# Designing a minibinder for a Streptomyces PknH-like domain

How can a small protein grip a surface of exposed strands and loops where arginines and glutamates lie scattered among threonines and valines? It must cover the nonpolar patches while finding partners for nearby charges and backbone groups. This is the problem posed by the target, a PknH-like extracellular domain-containing protein from Streptomyces, to a 65-residue minibinder. All structures and outcomes here are computed, so a prediction rather than an experiment decides how each candidate fares.

Target sequence: MRVAVRRGWVGRAVLLAALLSGCGGAEVPPGATSGPSGAASTAPGVDGEADVERVFTEGELKAALPPAEVLGRGAEVTRTDLGLFGRYGGGEWTSCAAGNGPRVEMRGFEGASAQQTVRLAGAAENSRVVTVQLVSMSAGRAERYLEVRHRLNQACPDVTVDTEAAPVQEHHEAREIAGLGDAALLESTRRTGGDEYDGTPSYAVHVRVGGVLAIVTSGGDKETSITLAARATERVRAELYGVDGAADGASG

Starting binder: MKKIEDDDSTIFYFERNGIKYIIIIYKDSPDAQVYEFDGNFVQFRQISKKEAKKLKKFLEKYEEE

Structure prediction before any mutation:
Amino acid sequence: MRVAVRRGWVGRAVLLAALLSGCGGAEVPPGATSGPSGAASTAPGVDGEADVERVFTEGELKAALPPAEVLGRGAEVTRTDLGLFGRYGGGEWTSCAAGNGPRVEMRGFEGASAQQTVRLAGAAENSRVVTVQLVSMSAGRAERYLEVRHRLNQACPDVTVDTEAAPVQEHHEAREIAGLGDAALLESTRRTGGDEYDGTPSYAVHVRVGGVLAIVTSGGDKETSITLAARATERVRAELYGVDGAADGASG
Amino acid sequence: MKKIEDDDSTIFYFERNGIKYIIIIYKDSPDAQVYEFDGNFVQFRQISKKEAKKLKKFLEKYEEE
């Protein structure tokens, strides 16, 4: 494990102005800063602001779950469950030899957990269901979880899963999301084969907020999943870590 | 097999070869969810209602004794 010397000027968001306005008469191209599409899909983390070694109970995680109105107007909670963390083991990845290492490592992640399933208001007869799960572990373990998830998807982008009826083809993608928590990963999965699969993607957004994972799972709508993950992140900051926008983001 | 009816969903519980399954089929939605508990491992998937019904039929066959 390598200890790197700290760079003296890294991480200064404020240093953008150092690009030398050049001289007072600075002309700013006005179109350079379009409305931030990231504002609806971003949220700060807690690294450097909170005790990220705190581990939370299932009860504390349950109390931190976003209320339905935070997740959407007209949304309704359909279920609340404890102790259901464990999209573990890469069991669905067993036919992908390249993923064996990260798959085995997935079996080692555990933590107290709470989740709720919410039905969003939407098109008649086709209301979508979203699950928000909070999982508590150490910050290092949560960071490792994201790394292992990412490598598993990269190693196994196309997997044939044998089922009793017919083989199913799974296509897996993952990418990091900047500006969401302390780190975030978007996974997408498409399935084809058999009568029931048409390639419609489903999504899972995994956000590390200190040692807490916020995991949002939904089908069919990537941007909604990311937006809900950002809202869950803000809840974790405020309700578990006691860090909110009072000092740095509260509207005046 | 155990079955629970809620306002929003029907929940089925199965156990086969030491693996416990919870299948949740949501009313007025194309979505369903499956949990599998295999010892210390839990696997969760959000799947289509059609896929969930097929899995349920499969597990019902294996619960006859």
């Amino acid at each position: 494990m390598r200890v790197a010397v700290r760079r003296g000027w890294v991480g200064r968001a404020v240093l953008l102005a150092a690009l030398l306005s050049g001289c007072g008469g600075a002309e700013v191209p006005p179109g350079a800063t379009s409305g931030p599409s990231g504002a609806a899909s971003t949220a700060p983390g807690v690294d450097g602001e909170a005790d990220v070694e705190r581990v939370f109970t299932e009860g504390e995680l349950k109390a931190a779950l976003p209320p339905a109105e935070v997740l959407g107007r007209g949304a309704e909670v359909t279920r609340t469950d404890l102790g259901l963390f464990g999209r573990y083991g890469g069991g669905e990845w067993t036919s992908c030899a390249a993923g064996n290492g990260p798959r085995v490592e997935m079996r080692g992640f555990e933590g107290a957990s709470a989740q709720q399933t919410v039905r969003l208001a939407g098109a008649a007869e086709n209301s979508r269901v979203v699950t928000v799960q909070l999982v508590s572990m150490s910050a290092g373990r949560a960071e490792r979880y994201l790394e292992v998830r990412h490598r598993l998807n990269q190693a196994c982008p196309d997997v044939t899963v044998d089922t009793e009826a017919a083989p199913v083809q799974e296509h897996h993608e993952a990418r990091e999301i900047a500006g969401l928590g302390d780190a975030a990963l978007l996974e997408s999965t498409r399935r084809t084969g058999g009568d029931e699969y048409d390639g419609t993607p489903s999504y899972a957004v995994h956000v590390r907020v200190g040692g807490v994972l916020a995991i949002v799972t939904s089908g069919g709508d990537k941007e909604t999943s990311i937006t809900l993950a950002a809202r869950a992140t803000e809840r974790v900051r405020a309700e578990l870590y006691g860090v909110d926008g009072a000092a740095d983001g509260a509207s005046g | 097999m155990k079955k629970i009816e809620d306002d929003d969903s029907t929940i089925f519980y199965f156990e086969r070869n030491g693996i416990k399954y919870i299948i949740i089929i949501y009313k007025d939605s194309p979505d369903a969810q499956v949990y599998e508990f295999d010892g210390n491992f839990v696997q969760f998937r959000q799947i289509s209602k059609k896929e969930a019904k097929k899995l349920k039929k499969f597990l019902e066959k294996y619960e006859e004794e």

Each candidate is made from the running best, initially the starting binder, and compared with it. Edits always refer to the binder.

1. Q46F replaces a strand 5 glutamine that hydrogen-bonds to the backbone of target V129. The modelled interface improves, and the edit is kept. The phenylalanine lies against target V129, V130, T131, T217 and S218. Covering this uncharged patch with a ring is probably worth more than the hydrogen bond given up.

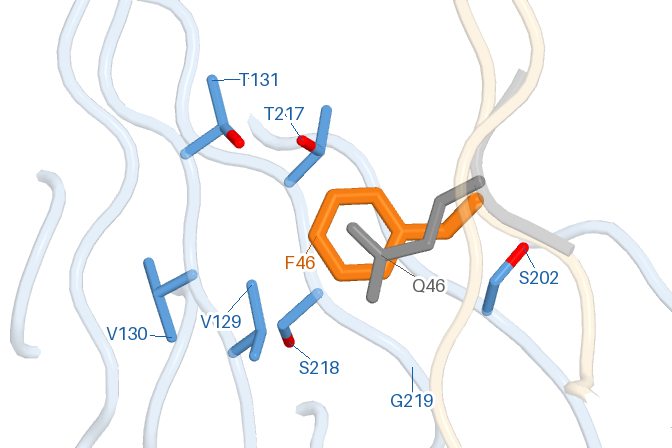
Q46F beside target V129, T131, T217 and S218, with the old side chain gray, the new one orange and target residues blue. Each close-up shows one of several predicted models, with close polar atoms joined by dashes; the text counts only contacts that most of the models share.

2. D31T alters a strand 4 aspartate that forms a salt bridge with target R128, rests on target V129 and hydrogen-bonds to its backbone. Predicted binding is far weaker, and the edit is dropped. The model no longer places the binder with confidence. Threonine has no charge to offer the arginine, which likely accounts for part of the loss.

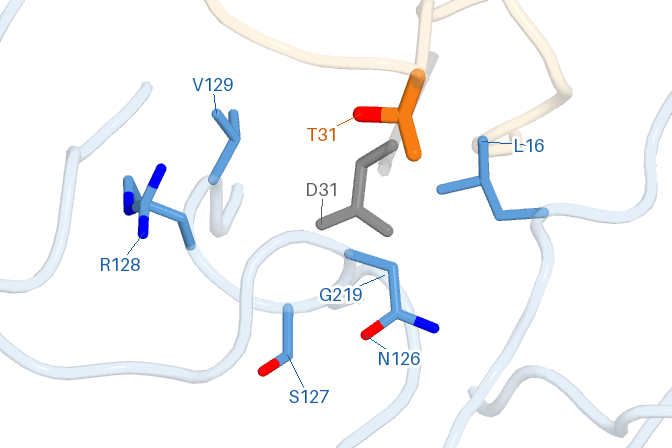
D31T with target S127, R128 and V129.

3. R45E reverses the charge of a strand 5 arginine that sits near another positive residue, target R191. Predicted affinity decreases, so R45 stays. The glutamate does pair with R191, and it touches target V14 and L15, but the binder shifts and V42 loses a backbone hydrogen bond to target Y88. The new pair may cost more in overall fit than it returns.

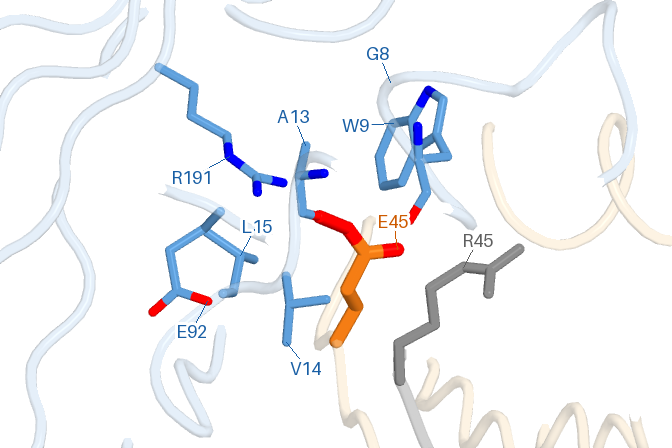
R45E with target V14, L15, E92 and R191.

4. Q33E puts a charge on a strand 4 residue that hydrogen-bonds to target T131. This candidate is expected to be a weaker binder and is set aside. The glutamate bonds to both target T117 and T131, while binder F46 loses touch with target V130 and T131. Neutral hydroxyls may be poor compensation for taking a carboxylate out of water.

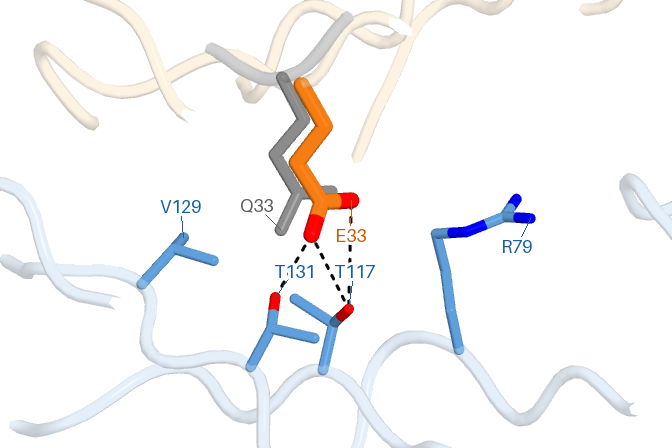
Q33E with target T117, V129 and T131.

5. D31S+V42I changes the aspartate paired with target R128 and a strand 5 valine whose backbone bonds to target Y88 and G89. The modelled interface deteriorates sharply, and neither edit survives. No reliable binding arrangement emerges. Given candidate 2, losing the aspartate is a plausible cause, though the effect of V42I cannot be separated.

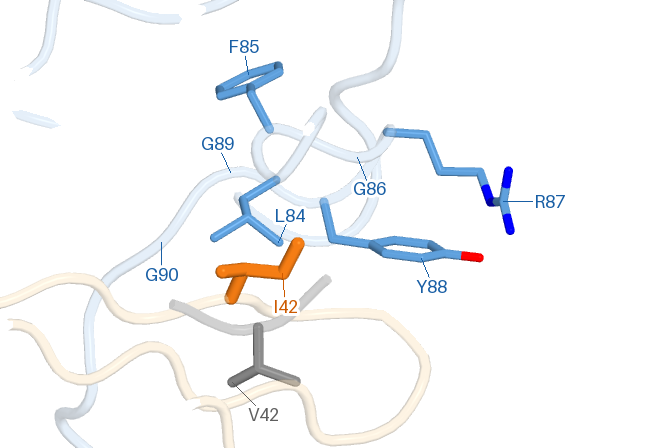
V42I beside target R87, Y88 and G89.

6. D28G removes the side chain from a loop residue whose backbone bonds to target E125, N126 and S127. Predicted affinity is higher, making this the running best. The glycine keeps the bonds to N126 and S127, and the binder settles into a new position, with S9 bonding to target R79 and Y26 reaching target T78. Glycine may ease the loop geometry, or simply remove a negative charge near E125.

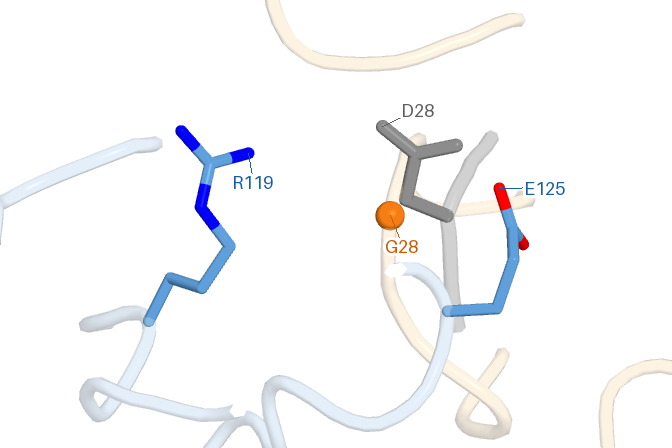
D28G with target R119 and E125.

7. Y26F+D31F changes a strand 3 tyrosine lying against target T78, R79, T117 and V129, along with the aspartate that pairs with target R128. Predicted affinity falls steeply, and both edits are discarded. The model finds no convincing placement for the binder. A hydroxyl and a carboxylate disappear together, so this candidate alone cannot show which matters more.

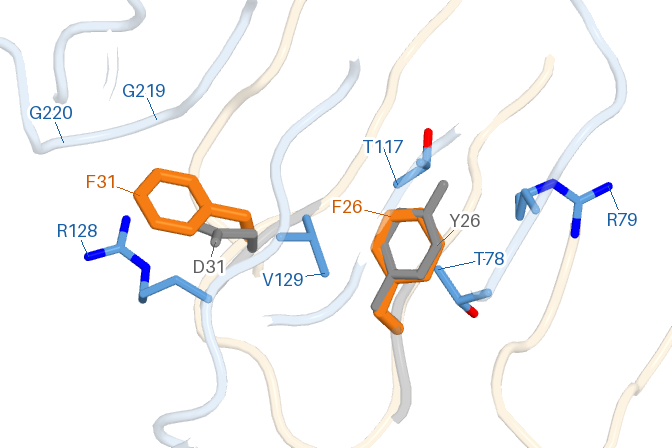
Y26F+D31F, overlaid on the earlier design's position, with target T78, R79, T117, R128 and V129.

8. I11E+I24V+E36K+L55I spans three strands and the helix. Beforehand, I11 touches target R79, I24 touches target R79 and L82, E36 pairs with target R191, and L55 rests on target E196. Predicted binding is stronger, and all four edits carry forward. In a shifted complex, E11 forms salt bridges with target R6 and R79, while K36 pairs with target E164, to which binder Y21 now also bonds. V24 and I55 make only glancing contact. Better charge matching is a likely explanation, but no single edit can claim the gain.

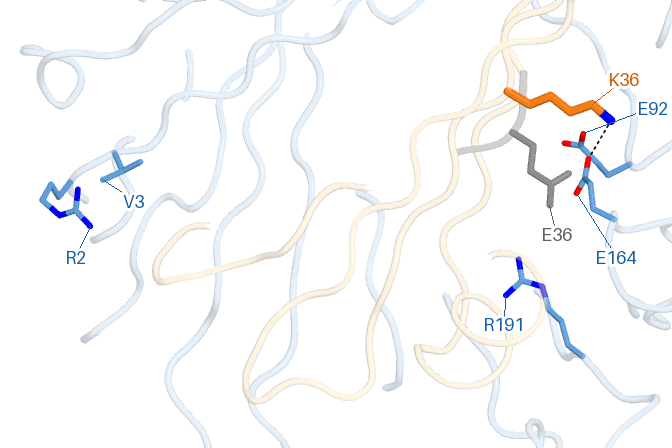
E36K with target E92, E164 and R191.

9. G28T+K36Y+F37W+F46S alters the glycine bonded to target N126 and S127, the lysine paired with target E164, a ring on target L84, and the ring on target V129, T217 and S218. The candidate is expected to be a much weaker binder and is rejected. Its position on the target becomes uncertain. Loop freedom, a salt bridge and nonpolar packing are all put at risk, and any of them could be responsible.

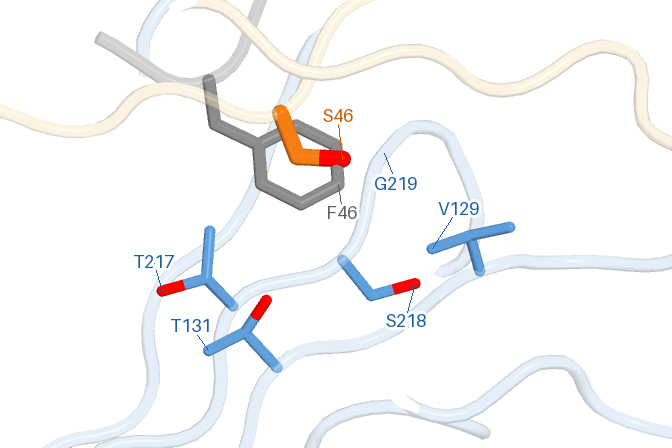
F46S with target V129, T131, T217 and S218.

10. S29T adds a methyl group to a loop serine that hydrogen-bonds to the backbone of target S127. Predicted affinity is lower, so the serine remains. Threonine only grazes the target and fails to keep that bond, while binder G28 loses its backbone bond to target N126. A branched side chain probably fits this close approach poorly.

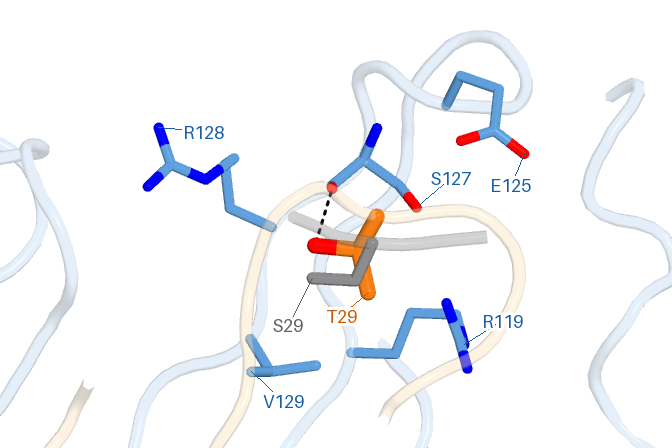
S29T with target R119, S127, R128 and V129.

11. K36Q neutralizes the strand 4 lysine that pairs with target E164. The modelled interface deteriorates, and K36 is retained. Glutamine finds no lasting partner, the binder moves, and its Y21 also lets go of E164. This single edit suggests that the positive charge introduced in candidate 8 helps hold this part of the interface.

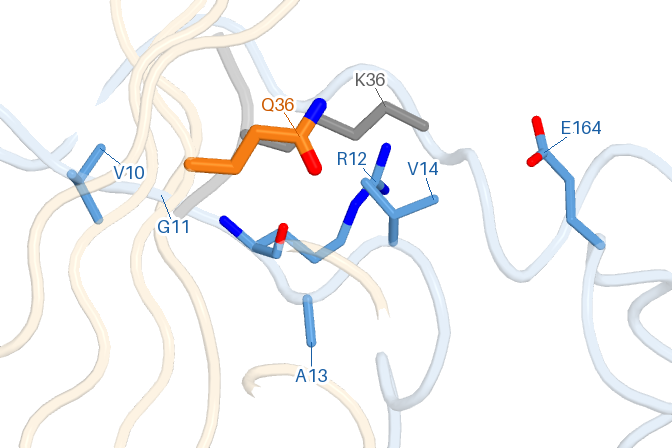
K36Q with target E164 and the stretch from V10 to V14.

12. S9Y+Q33H changes a strand 2 serine that now has no stable target contact and the glutamine bonded to target T131. Predicted affinity increases, and the pair joins the running best. Y9 lies against target R79, whereas H33 just brushes target T117, V129 and T131. Aromatic rings pack well against arginine, so the tyrosine may be the contributor, although neither edit is tested alone.

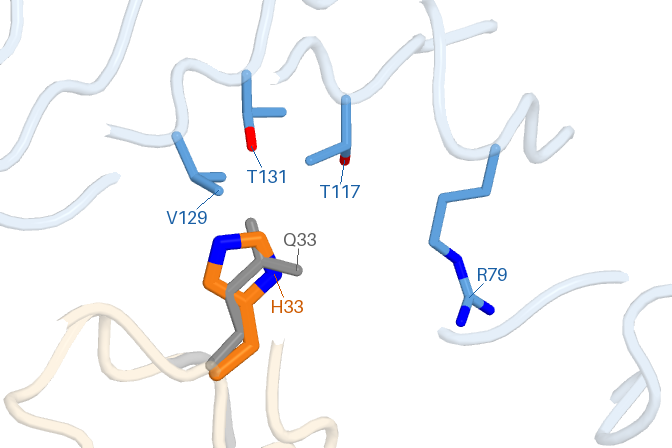
Q33H with target R79, T117, V129 and T131.

13. D31F, now by itself, replaces the aspartate that engages target R128 and V129. Predicted binding is weaker, and the aspartate stays. The ring touches target N126 and G219, but the salt bridge and the hydrogen bond to V129 are gone, and packing apparently cannot replace them. The milder loss than in candidate 7 could reflect either the retained Y26 or the edits accepted since.

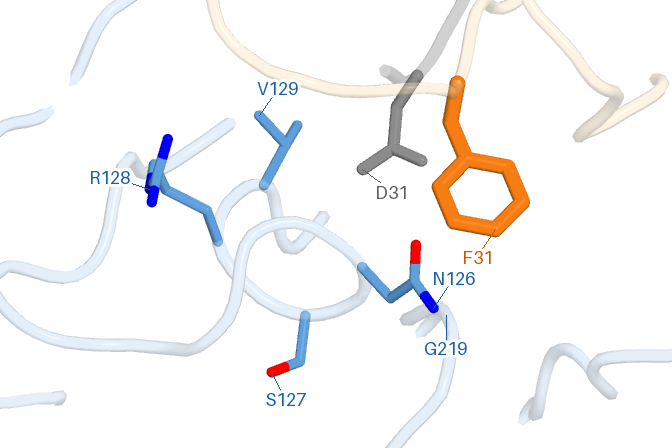
D31F with target N126, R128, V129 and G219.

14. D8Q+Y13L+N40I+R45F removes two charges: loop residue D8 pairs with target R119 while lying near target E76, and R45 now pairs with target E170. Y13 and N40 only skim target R6 and R87, respectively. Predicted affinity decreases, and the set is dropped. Q8 hydrogen-bonds to R119 and the backbone of target V77, I40 still skims R87, and L13 and F45 make no lasting contact. The lost salt bridges may explain the result, though the binder also shifts and Q43 loses its bond to target E92.

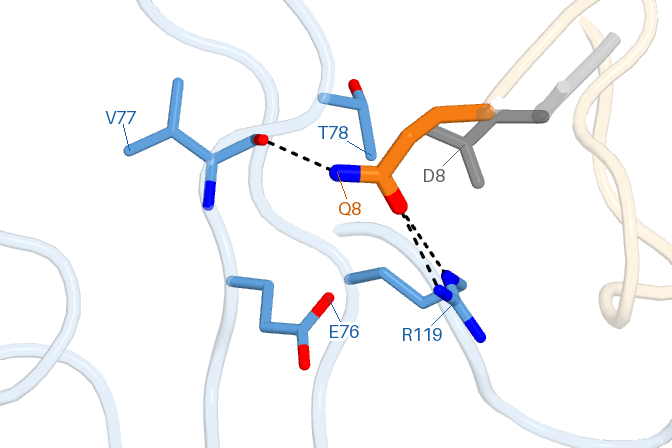
D8Q with target E76, V77, T78 and R119.

15. I4Y+Y13H+R45K+F58Y changes I4, which has no regular target contact, Y13 at the fringe of target R6, R45 paired with target E170, and helix residue F58 lying on target E164. Predicted binding is essentially unchanged, so the running best stands. K45 pairs with target E92 instead, Y58 stays on E164, and Y4 and H13 do not engage the target. Keeping a positive charge and a ring may preserve what matters, although opposing effects could also cancel.

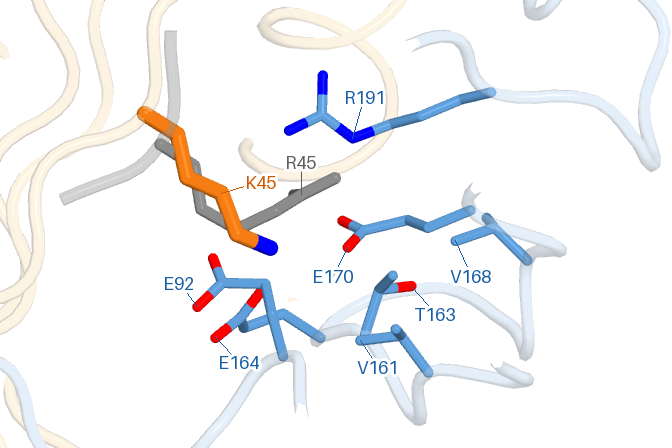
R45K with target E92, E170 and R191.

16. Q43F replaces a strand 5 glutamine that touches target G91 and hydrogen-bonds to target E92. The modelled interface deteriorates greatly, and the edit is rejected. The ring finds no steady partner and the binder moves, losing contacts between Y21 and target E164 and between G28 and target N126. Unlike position 46, this site seems to need a polar group, which phenylalanine cannot supply.

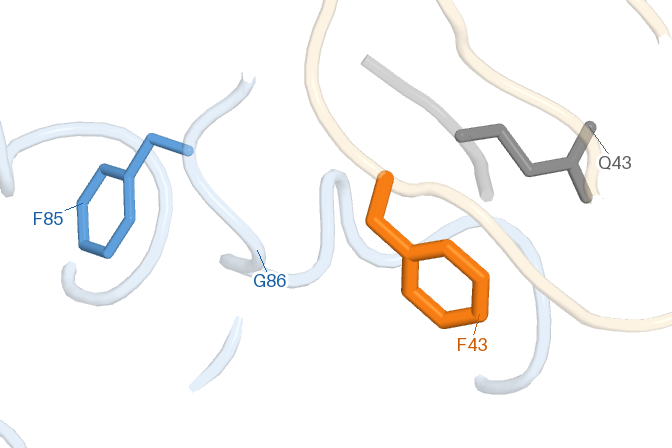
Q43F near target F85 and G86, with the earlier binder overlaid on the new position.

The best design overall is candidate 12, which carries S9Y+I11E+I24V+D28G+Q33H+E36K+Q46F+L55I. Its interface is modelled with confidence, and its predicted binding is far stronger than that of the starting binder.

Final binder: MKKIEDDDYTEFYFERNGIKYIIVIYKGSPDAHVYKFDGNFVQFRFISKKEAKKIKKFLEKYEEE

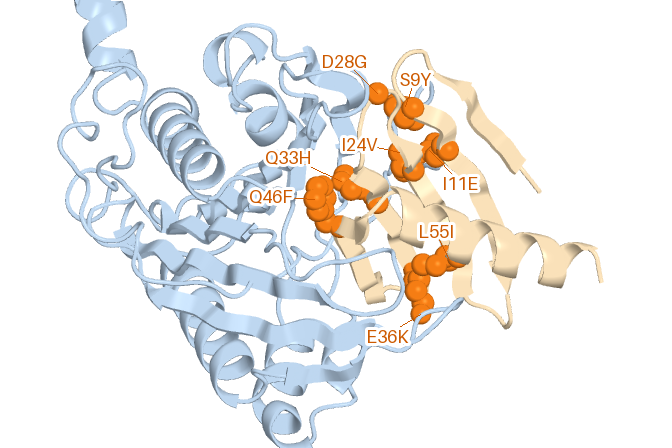
The final complex, with the target pale blue, the binder pale orange and side chains that differ from the start shown as orange spheres.

For this target, the predictions favor an aromatic ring at binder position 46, over target V129, T217 and S218, surrounded by well-matched polar contacts. Single edits support aspartate at 31 for target R128, lysine at 36 for target E164, and glutamine at 43 for target E92. They also favor small loop residues, glycine at 28 and serine at 29, where the binder meets the backbone of target N126 and S127. With less certainty, because the evidence includes grouped edits, they favor Y9 and E11 around target R79, D8 beside target R119, and a positive side chain at 45.

The predictions argue against replacing D31 with a neutral residue, branching at 29, glutamate at 33 or 45, and phenylalanine at 43. A new salt bridge or hydrogen bond does not guarantee higher predicted affinity, so each must be weighed against the contacts lost elsewhere.